The target is a CggR N-terminal DNA binding domain-containing protein from Archaea.

Target sequence: MTENRDPVGSLSEDVELLERHISILKTVRENQPVGLIRLSEMTGIPKHRVRYSLKLLEQQGIIHATPDGATVTDRYDGFMNEISRYIDDLAGKIEELRKLL

Starting nanobody, numbered sequentially along the chain: QVQLVESGGRLVQTGGSLRLSCAASGDLSDIDAMGWFRQAPGKEREFVAAIMVNSGNTYYADSVAGRFTISRDNAKNTVALQMNSLKPEDTAIYYCAAAEDVGFKNNIDYWGQGTQVTVSS

The predicted pose of the binder on its target:
């Protein structure tokens, strides 16, 4: 049972959230070890949103928070490949949806 | 808006043990890491140990690894440093520290006032 009853609004929010996770994750990969403040500056994403993304990515084992800053783990490449496949599939479904209109 | 208060520093003999405690108060919602630094006379303040709030993972300076253990009590907002096998080189003022950034060693936002640990021969 979903908590969101607006059939349209939550999809856009989920895409925006995914976009933030990907942006932050790639920035960590390119600049590691890197802290919250520098990530916020480089991505333009507010610190509280960066912190949220880092927390979730660490819980999934994709990044590692250390006293020197955030780094990616050996799961990074696999995760990015999974996301790429997921986005490709989603793009196909969105194209089919447009055809129904 | 975070206050840190250390306790437990005292004189101990070489080979002894000591437990430091740090009580944290205020708005802790943005704290990503907590830990300990120390400063011996005539030396710069140096990293001792950290605990990452989200993961609970712990990290130690090479000079204390295997002898010191950092822990955190989330319910009481306290961080402790268990110090075993103490050496005269461990003599220092020990500071509790907290950061609003995962890069704890480079960017400390809050410091305690320090507690003196003296290890005698």
């Amino acid at each position: 049972m979903t908590e969101n009853r607006d059939p349209v609004g939550s999809l856009s929010e989920d895409v925006e959230l995914l976009e933030r996770h990907i942006s932050i994750l790639k920035t960590v990969r390119e600049n590691q070890p890197v802290g919250l403040i520098r990530l916020s500056e480089m991505t333009g994403i507010p610190k509280h949103r960066v912190r949220y993304s880092l927390k979730l990515l660490e819980q999934q084992g994709i990044i590692h928070a250390t006293p020197d800053g955030a780094t990616v783990t050996d799961r990074y490449d696999g995760f990015m490949n999974e996301i790429s496949r997921y986005i490709d599939d989603l793009a196909g479904k969105i194209e089919e949806l447009r055809k129904l209109l | 808006q975070v206050q840190l208060v250390e306790s437990g520093g005292r004189l101990v003999q070489t080979g002894g043990s000591l437990r430091l405690s740090c009580a944290a108060s205020g708005d802790l919602s943005d704290i990503d890491a907590m830990g300990w630094f120390r400063q011996a006379p005539g030396k710069e303040r140096e990293f001792v140990a950290a605990i990452m709030v989200n993961s609970g993972n712990t990290y130690y300076a090479d000079s204390v690894a295997g002898r010191f253990t950092i822990s955190r009590d989330n319910a009481k907002n306290t961080v402790a440093l268990q110090m075993n096998s103490l050496k005269p080189e461990d003599t220092a003022i020990y500071y509790c520290a907290a950061a609003e950034d995962v890069g704890f060693k480079n960017n400390i936002d809050y410091w305690g006032q320090g507690t003196q640990v003296t290890v005698s021969s």

Every structure and outcome here is a computed prediction, and none has been measured in a laboratory.

## Mutant 1: Asp30Trp

Problem: Does Asp30Trp, in the binder's CDR1, improve complementarity with the target?

Solution: No, predicted binding is about the same. Asp30 forms a salt bridge and a backbone hydrogen bond with the target's Arg51. Tryptophan loses both but still lies against the arginine, while the binder's Lys105 gains contact with the target's Asp68. The salt bridge appears dispensable, and the starting design remains the parent sequence.

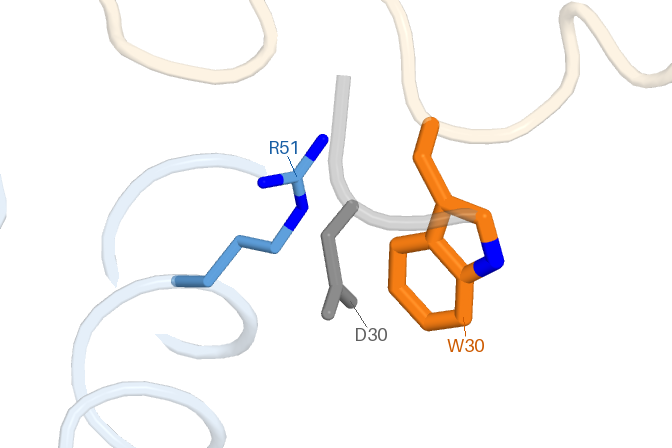
Asp30Trp beside the target's Arg51, with the old side chain in gray, the new one in orange and the target in blue. Here and below, any dashes link polar atoms that lie close in one sampled model; some don't hold up in repeat predictions, and the text doesn't count them.

## Mutant 2: Val102Leu

Problem: How does the CDR3 mutant Val102Leu compare with the parent sequence in affinity?

Solution: It is predicted to fall short. The binder's Val102 nestles against the target's Ala65 and Gly69, whereas the leucine mutant cannot be placed reliably. The site may be too snug for a longer side chain, and valine stays.

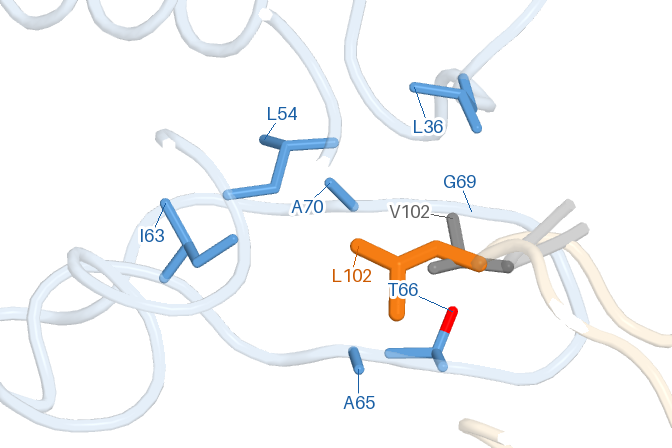
Val102Leu among target residues including Leu36, Ala65, Gly69 and Ala70.

## Mutant 3: Phe104Ile and Lys105Leu

Problem: With Phe104Ile and Lys105Leu in CDR3, does the binder hold the target less well than the parent sequence?

Solution: No, it is predicted to bind better. Before and after, both positions rest against the target's Pro67 and hydrogen-bond to it backbone to backbone. Leucine gives up the lysine's salt bridge to the target's Asp68, but the binder's Asn106 gains a hydrogen bond to that residue's backbone. Aliphatic side chains plausibly suit the nonpolar proline ring, though neither swap can be credited alone. Both enter the parent sequence.

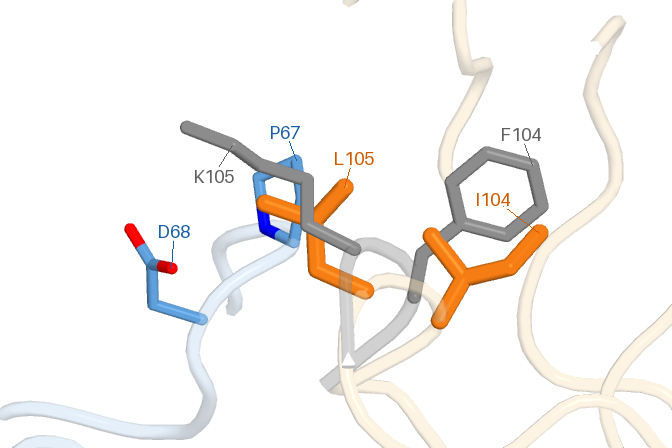
Phe104Ile and Lys105Leu beside the target's Pro67 and Asp68.

## Mutant 4: Gly103Ala

Problem: Does Gly103Ala, in CDR3, give a better fit to the target?

Solution: Yes, predicted binding improves greatly. The binder's Gly103 only grazes the target from Thr66 to Gly69. Alanine does the same and also brushes the target's Gly35, while the hydrogen bond from the binder's Asn106 disappears. These contacts hardly explain so large a gain; the methyl group may fill a small gap or steady the loop. Ala103 joins the parent sequence.

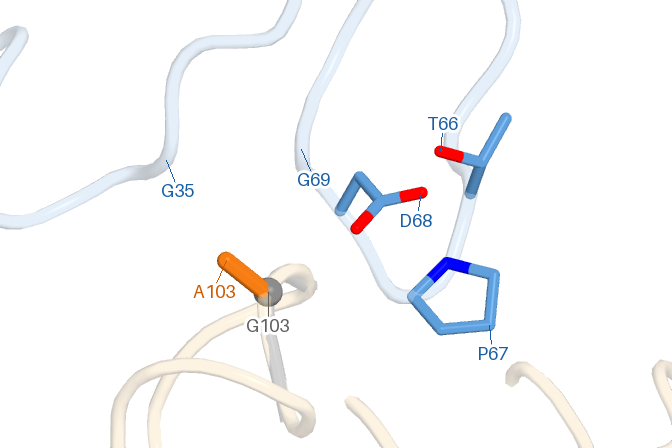
Gly103Ala near the target's Gly35 and the stretch from Thr66 to Gly69.

## Mutant 5: Asn54Leu

Problem: Where does the CDR2 mutant Asn54Leu stand against the parent sequence in affinity?

Solution: Its computed affinity is lower. The binder's Asn54 leans on Lys55 and hydrogen-bonds to Glu58, both in a target helix. Leucine keeps the lysine contact but has no polar group to offer the glutamate, which probably accounts for the decline. Asparagine is retained.

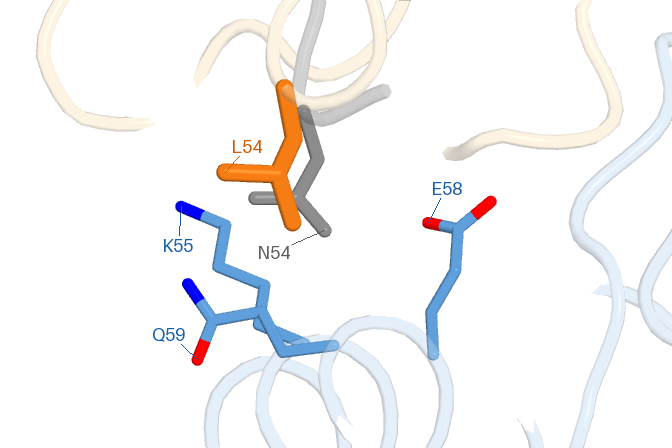
Asn54Leu facing the target's Lys55, Glu58 and Gln59.

## Mutant 6: Ser29Ala and Asn107Lys

Problem: Do Ser29Ala in CDR1 and Asn107Lys in CDR3 weaken binding?

Solution: Yes, the mutant is expected to bind less well. Binder position 29 has no lasting contact with the target as either residue. Asn107 sits against the target's Ile37, which lysine scarcely reaches. A long, charged side chain may be a poor partner for isoleucine, but the pairing leaves the cause uncertain. Neither swap is kept.

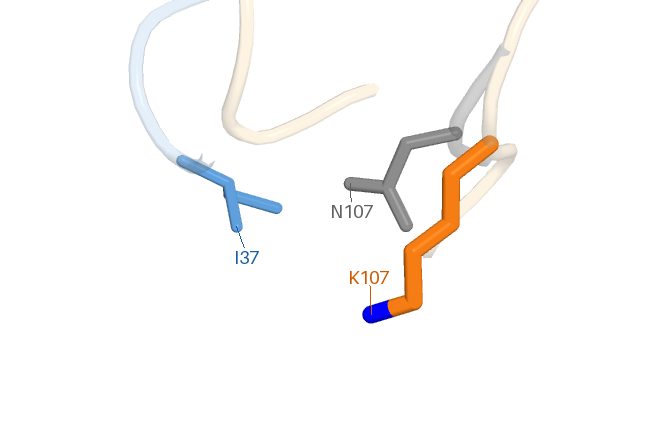
Asn107Lys next to the target's Ile37.

## Mutant 7: Val102Pro

Problem: Does Val102Pro make CDR3 more complementary to the target?

Solution: No, predicted binding worsens sharply. Proline keeps valine's contact with the target's Ala65 but loses Gly69. The binder's Met52 also leaves the target's Thr66, and its Asp101 loses a hydrogen bond to the backbone of the target's Ile37, although the Asn106 bond returns. The rigid ring probably distorts the loop. Valine stays, having fared better than both leucine and proline.

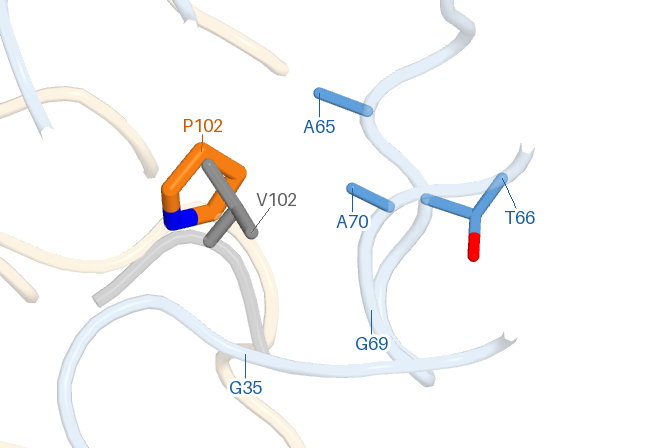
Val102Pro with the target's Gly35, Ala65, Thr66, Gly69 and Ala70.

## Mutant 8: Asp32Leu

Problem: How does the affinity of the CDR1 mutant Asp32Leu compare with that of the parent sequence?

Solution: It is predicted to fall far short. Leucine still touches the target's Arg51 but cannot reproduce the aspartate's salt bridge. The binder's Asp30 also loses its backbone hydrogen bond to Arg51, and its Asn54 slips off the target's Lys55. In return, the binder's Glu100 pairs with Arg51 and its Val102 reaches the target's Ala70, apparently too little to compensate. Asp32 stays.

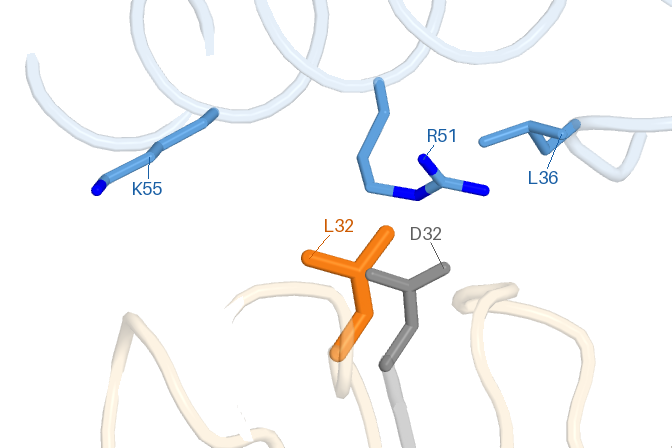
Asp32Leu near the target's Leu36, Arg51 and Lys55.

## Mutant 9: Asp30Asn

Problem: Does the CDR1 mutant Asp30Asn bind less well than the parent sequence?

Solution: No, it is modelled to bind about as well. Asparagine replaces the salt bridge to the target's Arg51 with a neutral hydrogen bond, preserving both the backbone bond and the close contact. As with tryptophan, the charge at binder position 30 seems optional. The parent sequence is unchanged.

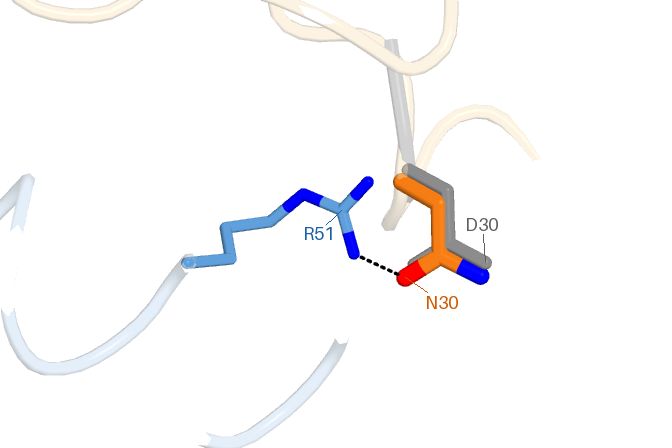
Asp30Asn alongside the target's Arg51.

## Mutant 10: Ala50Lys and Asn54Gln

Problem: Do Ala50Lys and Asn54Gln, both in CDR2, improve the match with the target?

Solution: No, computed binding is much worse. In the parent sequence, Ala50 lightly touches the target's Pro67, and Asn54 engages the target's Lys55 and Glu58. The mutant has no dependable binding position. Lysine may crowd the proline, or glutamine may be too long for the asparagine's hydrogen bond. Their effects cannot be separated, and both are dropped.

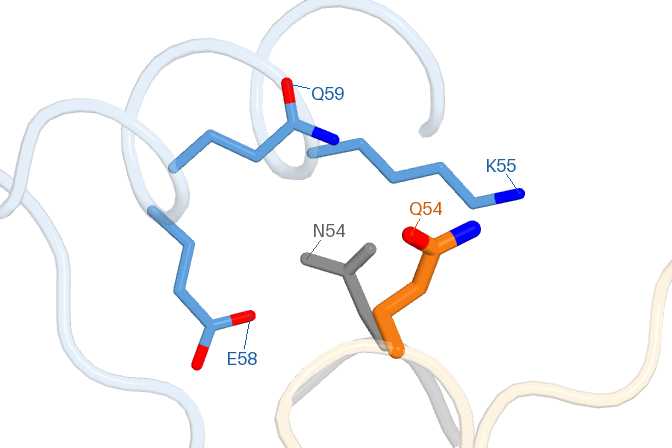
Asn54Gln, with the mutant laid onto the parent's pose, near the target's Lys55, Glu58 and Gln59.

## Mutant 11: Asp30Gly and Ala103Asp

Problem: How does a mutant with Asp30Gly in CDR1 and Ala103Asp in CDR3 measure up to the parent sequence?

Solution: Its predicted affinity is far lower. Gly30 keeps only the backbone hydrogen bond to the target's Arg51. Asp103 trades alanine's light contacts for a firmer one with the target's Asp68, bringing like charges together. Since binder position 30 tolerates other swaps, that repulsion is the likelier cause, though it is not isolated here. Neither swap is carried forward.

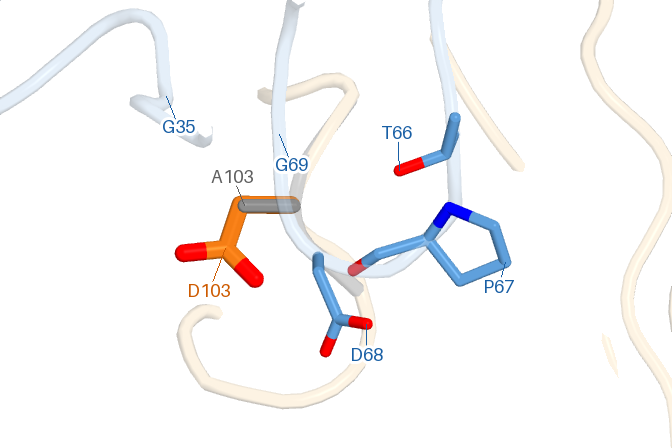
Ala103Asp beside the target's Asp68, with Gly35, Thr66, Pro67 and Gly69.

## Mutant 12: Asp32Lys

Problem: Does Asp32Lys, in CDR1, loosen the binder's hold on the target?

Solution: Yes, it is predicted to bind much less well. The swap puts a positive charge where aspartate pairs with the target's Arg51, and no trustworthy complex emerges. Together with the leucine result, this suggests that binder position 32 needs its negative charge. Aspartate remains.

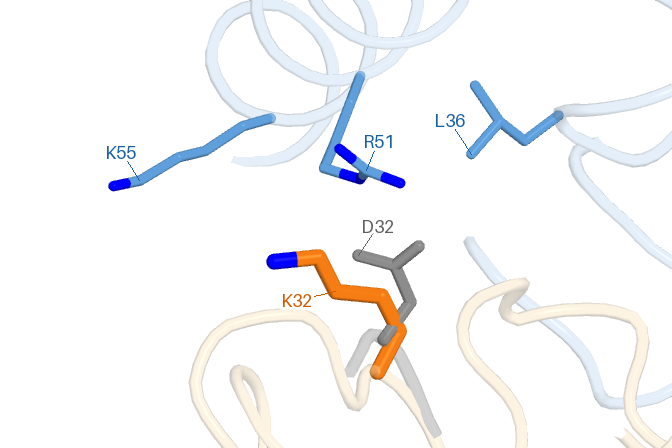
Asp32Lys with the target's Leu36, Arg51 and Lys55.

## Mutant 13: Ala103Pro

Problem: Does Ala103Pro improve the fit of CDR3 against the target?

Solution: No, expected binding drops steeply. The binder's Ala103 skims the target's Gly35 and the stretch from Thr66 to Gly69, but with proline the placement of the binder becomes uncertain. The ring adds bulk and restricts the backbone, either of which could upset this close approach. Alanine is kept.

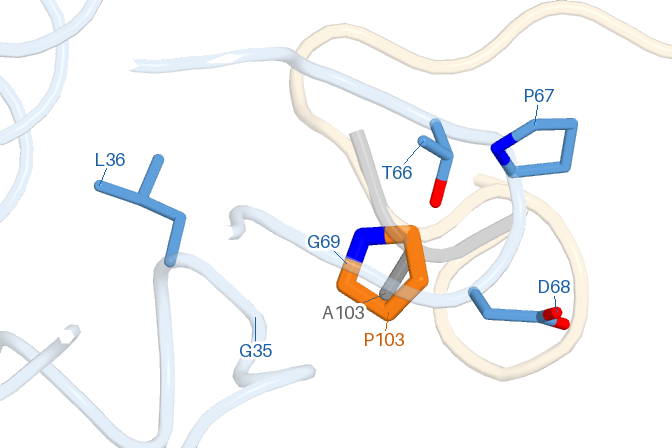
Ala103Pro near the target's Gly35, Leu36 and Thr66 to Gly69.

## Mutant 14: Ala103Thr

Problem: How does the CDR3 mutant Ala103Thr compare with the parent sequence in affinity?

Solution: It is predicted to trail by a wide margin. Threonine keeps most of alanine's faint contacts but loses the target's Thr66, and the binder's Asn107 comes away from the target's Ile37. The changes look small for such a decline. Across the swaps at binder position 103, the simplest reading is that there is room for a methyl group and little more. Ala103 stays.

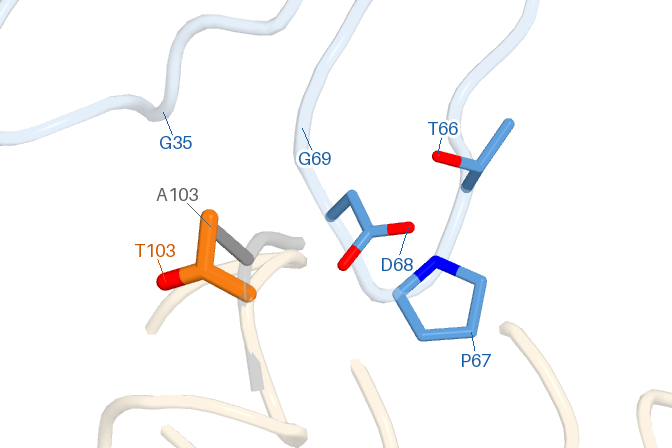
Ala103Thr against the target's Gly35 and Thr66 to Gly69.

## Mutant 15: Tyr59Phe

Problem: Does the CDR2 mutant Tyr59Phe bind less well than the parent sequence?

Solution: No, it is computed to bind better. The binder's Tyr59 hydrogen-bonds to the target's His64 and the backbone of Ala65, and lies against Thr66 and Pro67. Phenylalanine forfeits the hydrogen bonds, but its ring rests on His64 as well as Thr66 and Pro67. Perhaps the hydroxyl's bonds do not repay the cost of shedding water, or the ring settles better without it. Phe59 enters the parent sequence.

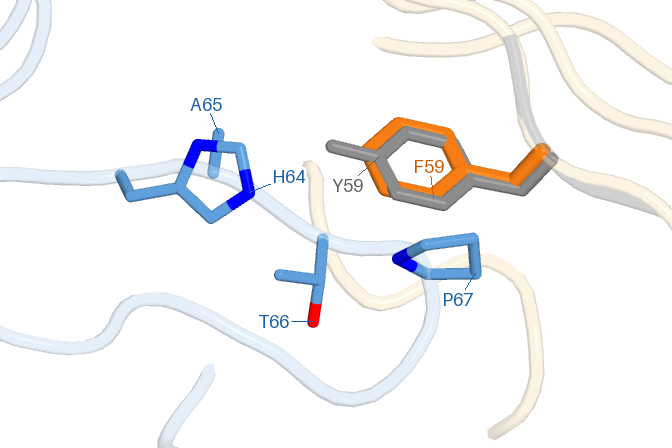
Tyr59Phe along the target's His64, Ala65, Thr66 and Pro67.

## Mutant 16: Phe59Pro

Problem: Does Phe59Pro, in CDR2, improve complementarity at the interface?

Solution: No, predicted binding worsens. Phenylalanine spans the target's His64, Thr66 and Pro67, whereas proline reaches only Pro67. Nonpolar character alone seems insufficient here, and the breadth of an aromatic ring probably matters. The binder keeps Phe59.

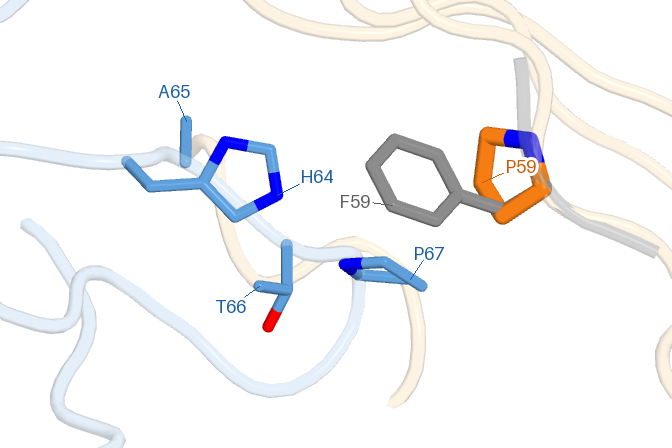
Phe59Pro beside the target's His64 to Pro67.

## Mutant 17: Asn107Gly

Problem: Where does the CDR3 mutant Asn107Gly stand relative to the parent sequence?

Solution: Its modelled affinity is lower. The binder's Asn107 rests against the target's Ile37, and glycine, lacking a side chain, makes no consistent contact. This contact also fades in the weaker mutant carrying Asn107Lys, so it probably contributes. Asparagine is retained.

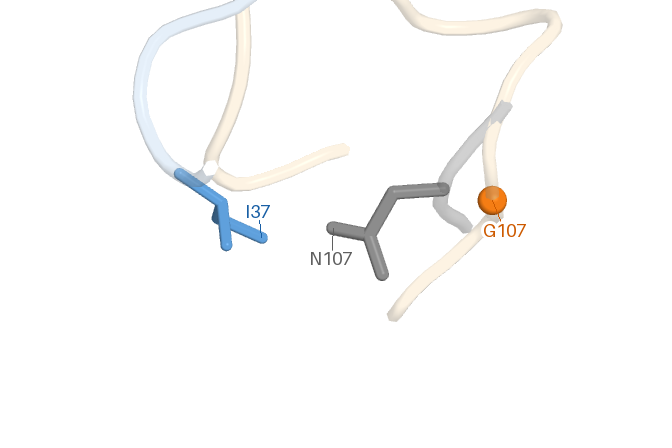
Asn107Gly near the target's Ile37.

## Mutant 18: Phe59Glu and Leu105Trp

Problem: Do Phe59Glu in CDR2 and Leu105Trp in CDR3 weaken binding?

Solution: Yes, the mutant is predicted to bind far less well. The binder's Phe59 and Leu105 both touch the target's Pro67, and after the swaps no convincing arrangement is found. Glutamate puts a charge where an aromatic ring is favored, and tryptophan may be too bulky beside the proline. Either or both could be responsible, and neither is adopted.

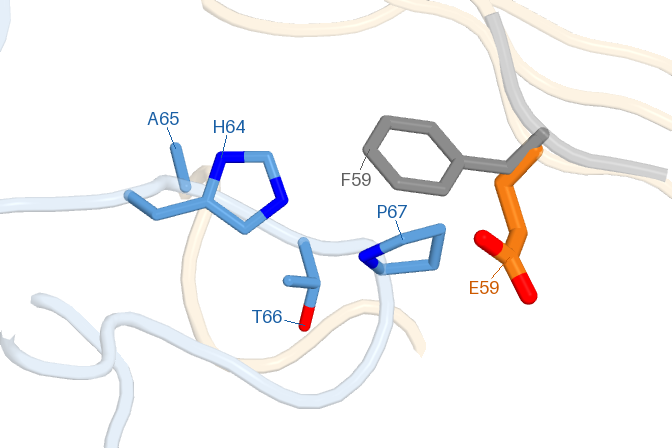
Phe59Glu, with the mutant laid onto the parent's pose, beside the target's His64 to Pro67.

## Mutant 19: Ser55Arg and Asn57Lys

Problem: Do Ser55Arg and Asn57Lys make CDR2 a better match for the target?

Solution: No, predicted binding worsens greatly. The binder's Ser55 and Asn57 both lie just within reach of the target's Glu58, and Asn57 also brushes its His64. Arginine presses against Glu58 without forming a salt bridge, while lysine makes no stable contact. An acidic neighbor might seem to invite positive charges, and the contacts do not explain the size of the loss. Both swaps are set aside.

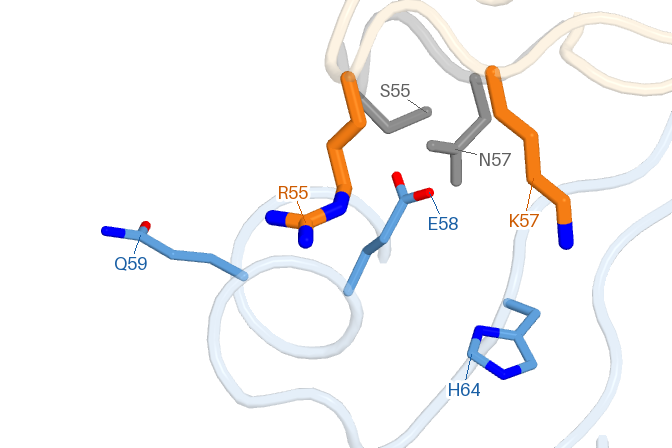
Ser55Arg and Asn57Lys near the target's Glu58, Gln59 and His64.

## What the target wants from a binder

The best design carries Tyr59Phe, Gly103Ala, Phe104Ile and Lys105Leu. It is predicted to bind far better than the starting nanobody, with a confidently modelled interface.

Final sequence: QVQLVESGGRLVQTGGSLRLSCAASGDLSDIDAMGWFRQAPGKEREFVAAIMVNSGNTFYADSVAGRFTISRDNAKNTVALQMNSLKPEDTAIYYCAAAEDVAILNNIDYWGQGTQVTVSS

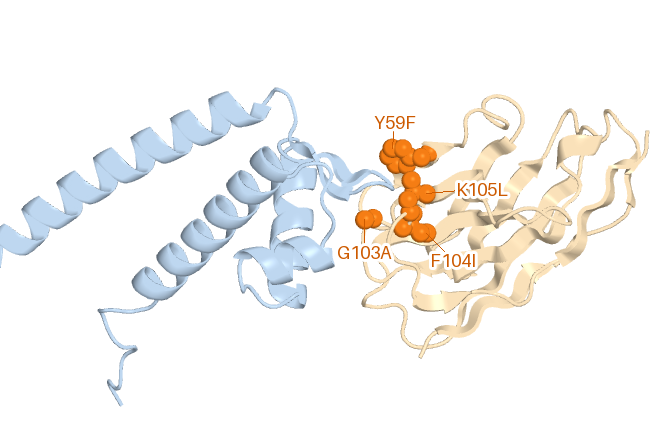
The whole final complex, with the target in pale blue, the binder in pale orange and the side chains that differ from the start as orange spheres.

The predictions favor a close, largely nonpolar fit around the target's strand and loop from His64 to Gly69. On the binder, that means an aromatic ring at 59, preferably phenylalanine, a compact valine at 102 and alanine at 103. Isoleucine at 104 and leucine at 105 are favored as a pair, resting on the target's Pro67 and hydrogen-bonding to its backbone. The binder's Met52 also covers this patch, Asp101 bonds to the backbone of the target's Leu36 and Ile37, and Glu100 uses its own backbone to bond to the target's Arg51, though none of these is varied.

Along the target's helices, the predictions favor binder aspartate at 32 to pair with Arg51, asparagine at 54 to hydrogen-bond to Glu58, and asparagine at 107 to rest against Ile37. Binder position 30 is more forgiving, accepting asparagine or tryptophan with little change.

They disfavor removing or reversing the binder's charge at 32, lengthening the side chain at 102, going beyond alanine at 103, and placing proline at 59, 102 or 103. Every mutant that introduces a new charge into CDR2 also fares badly, although each carries a second swap that may share the blame.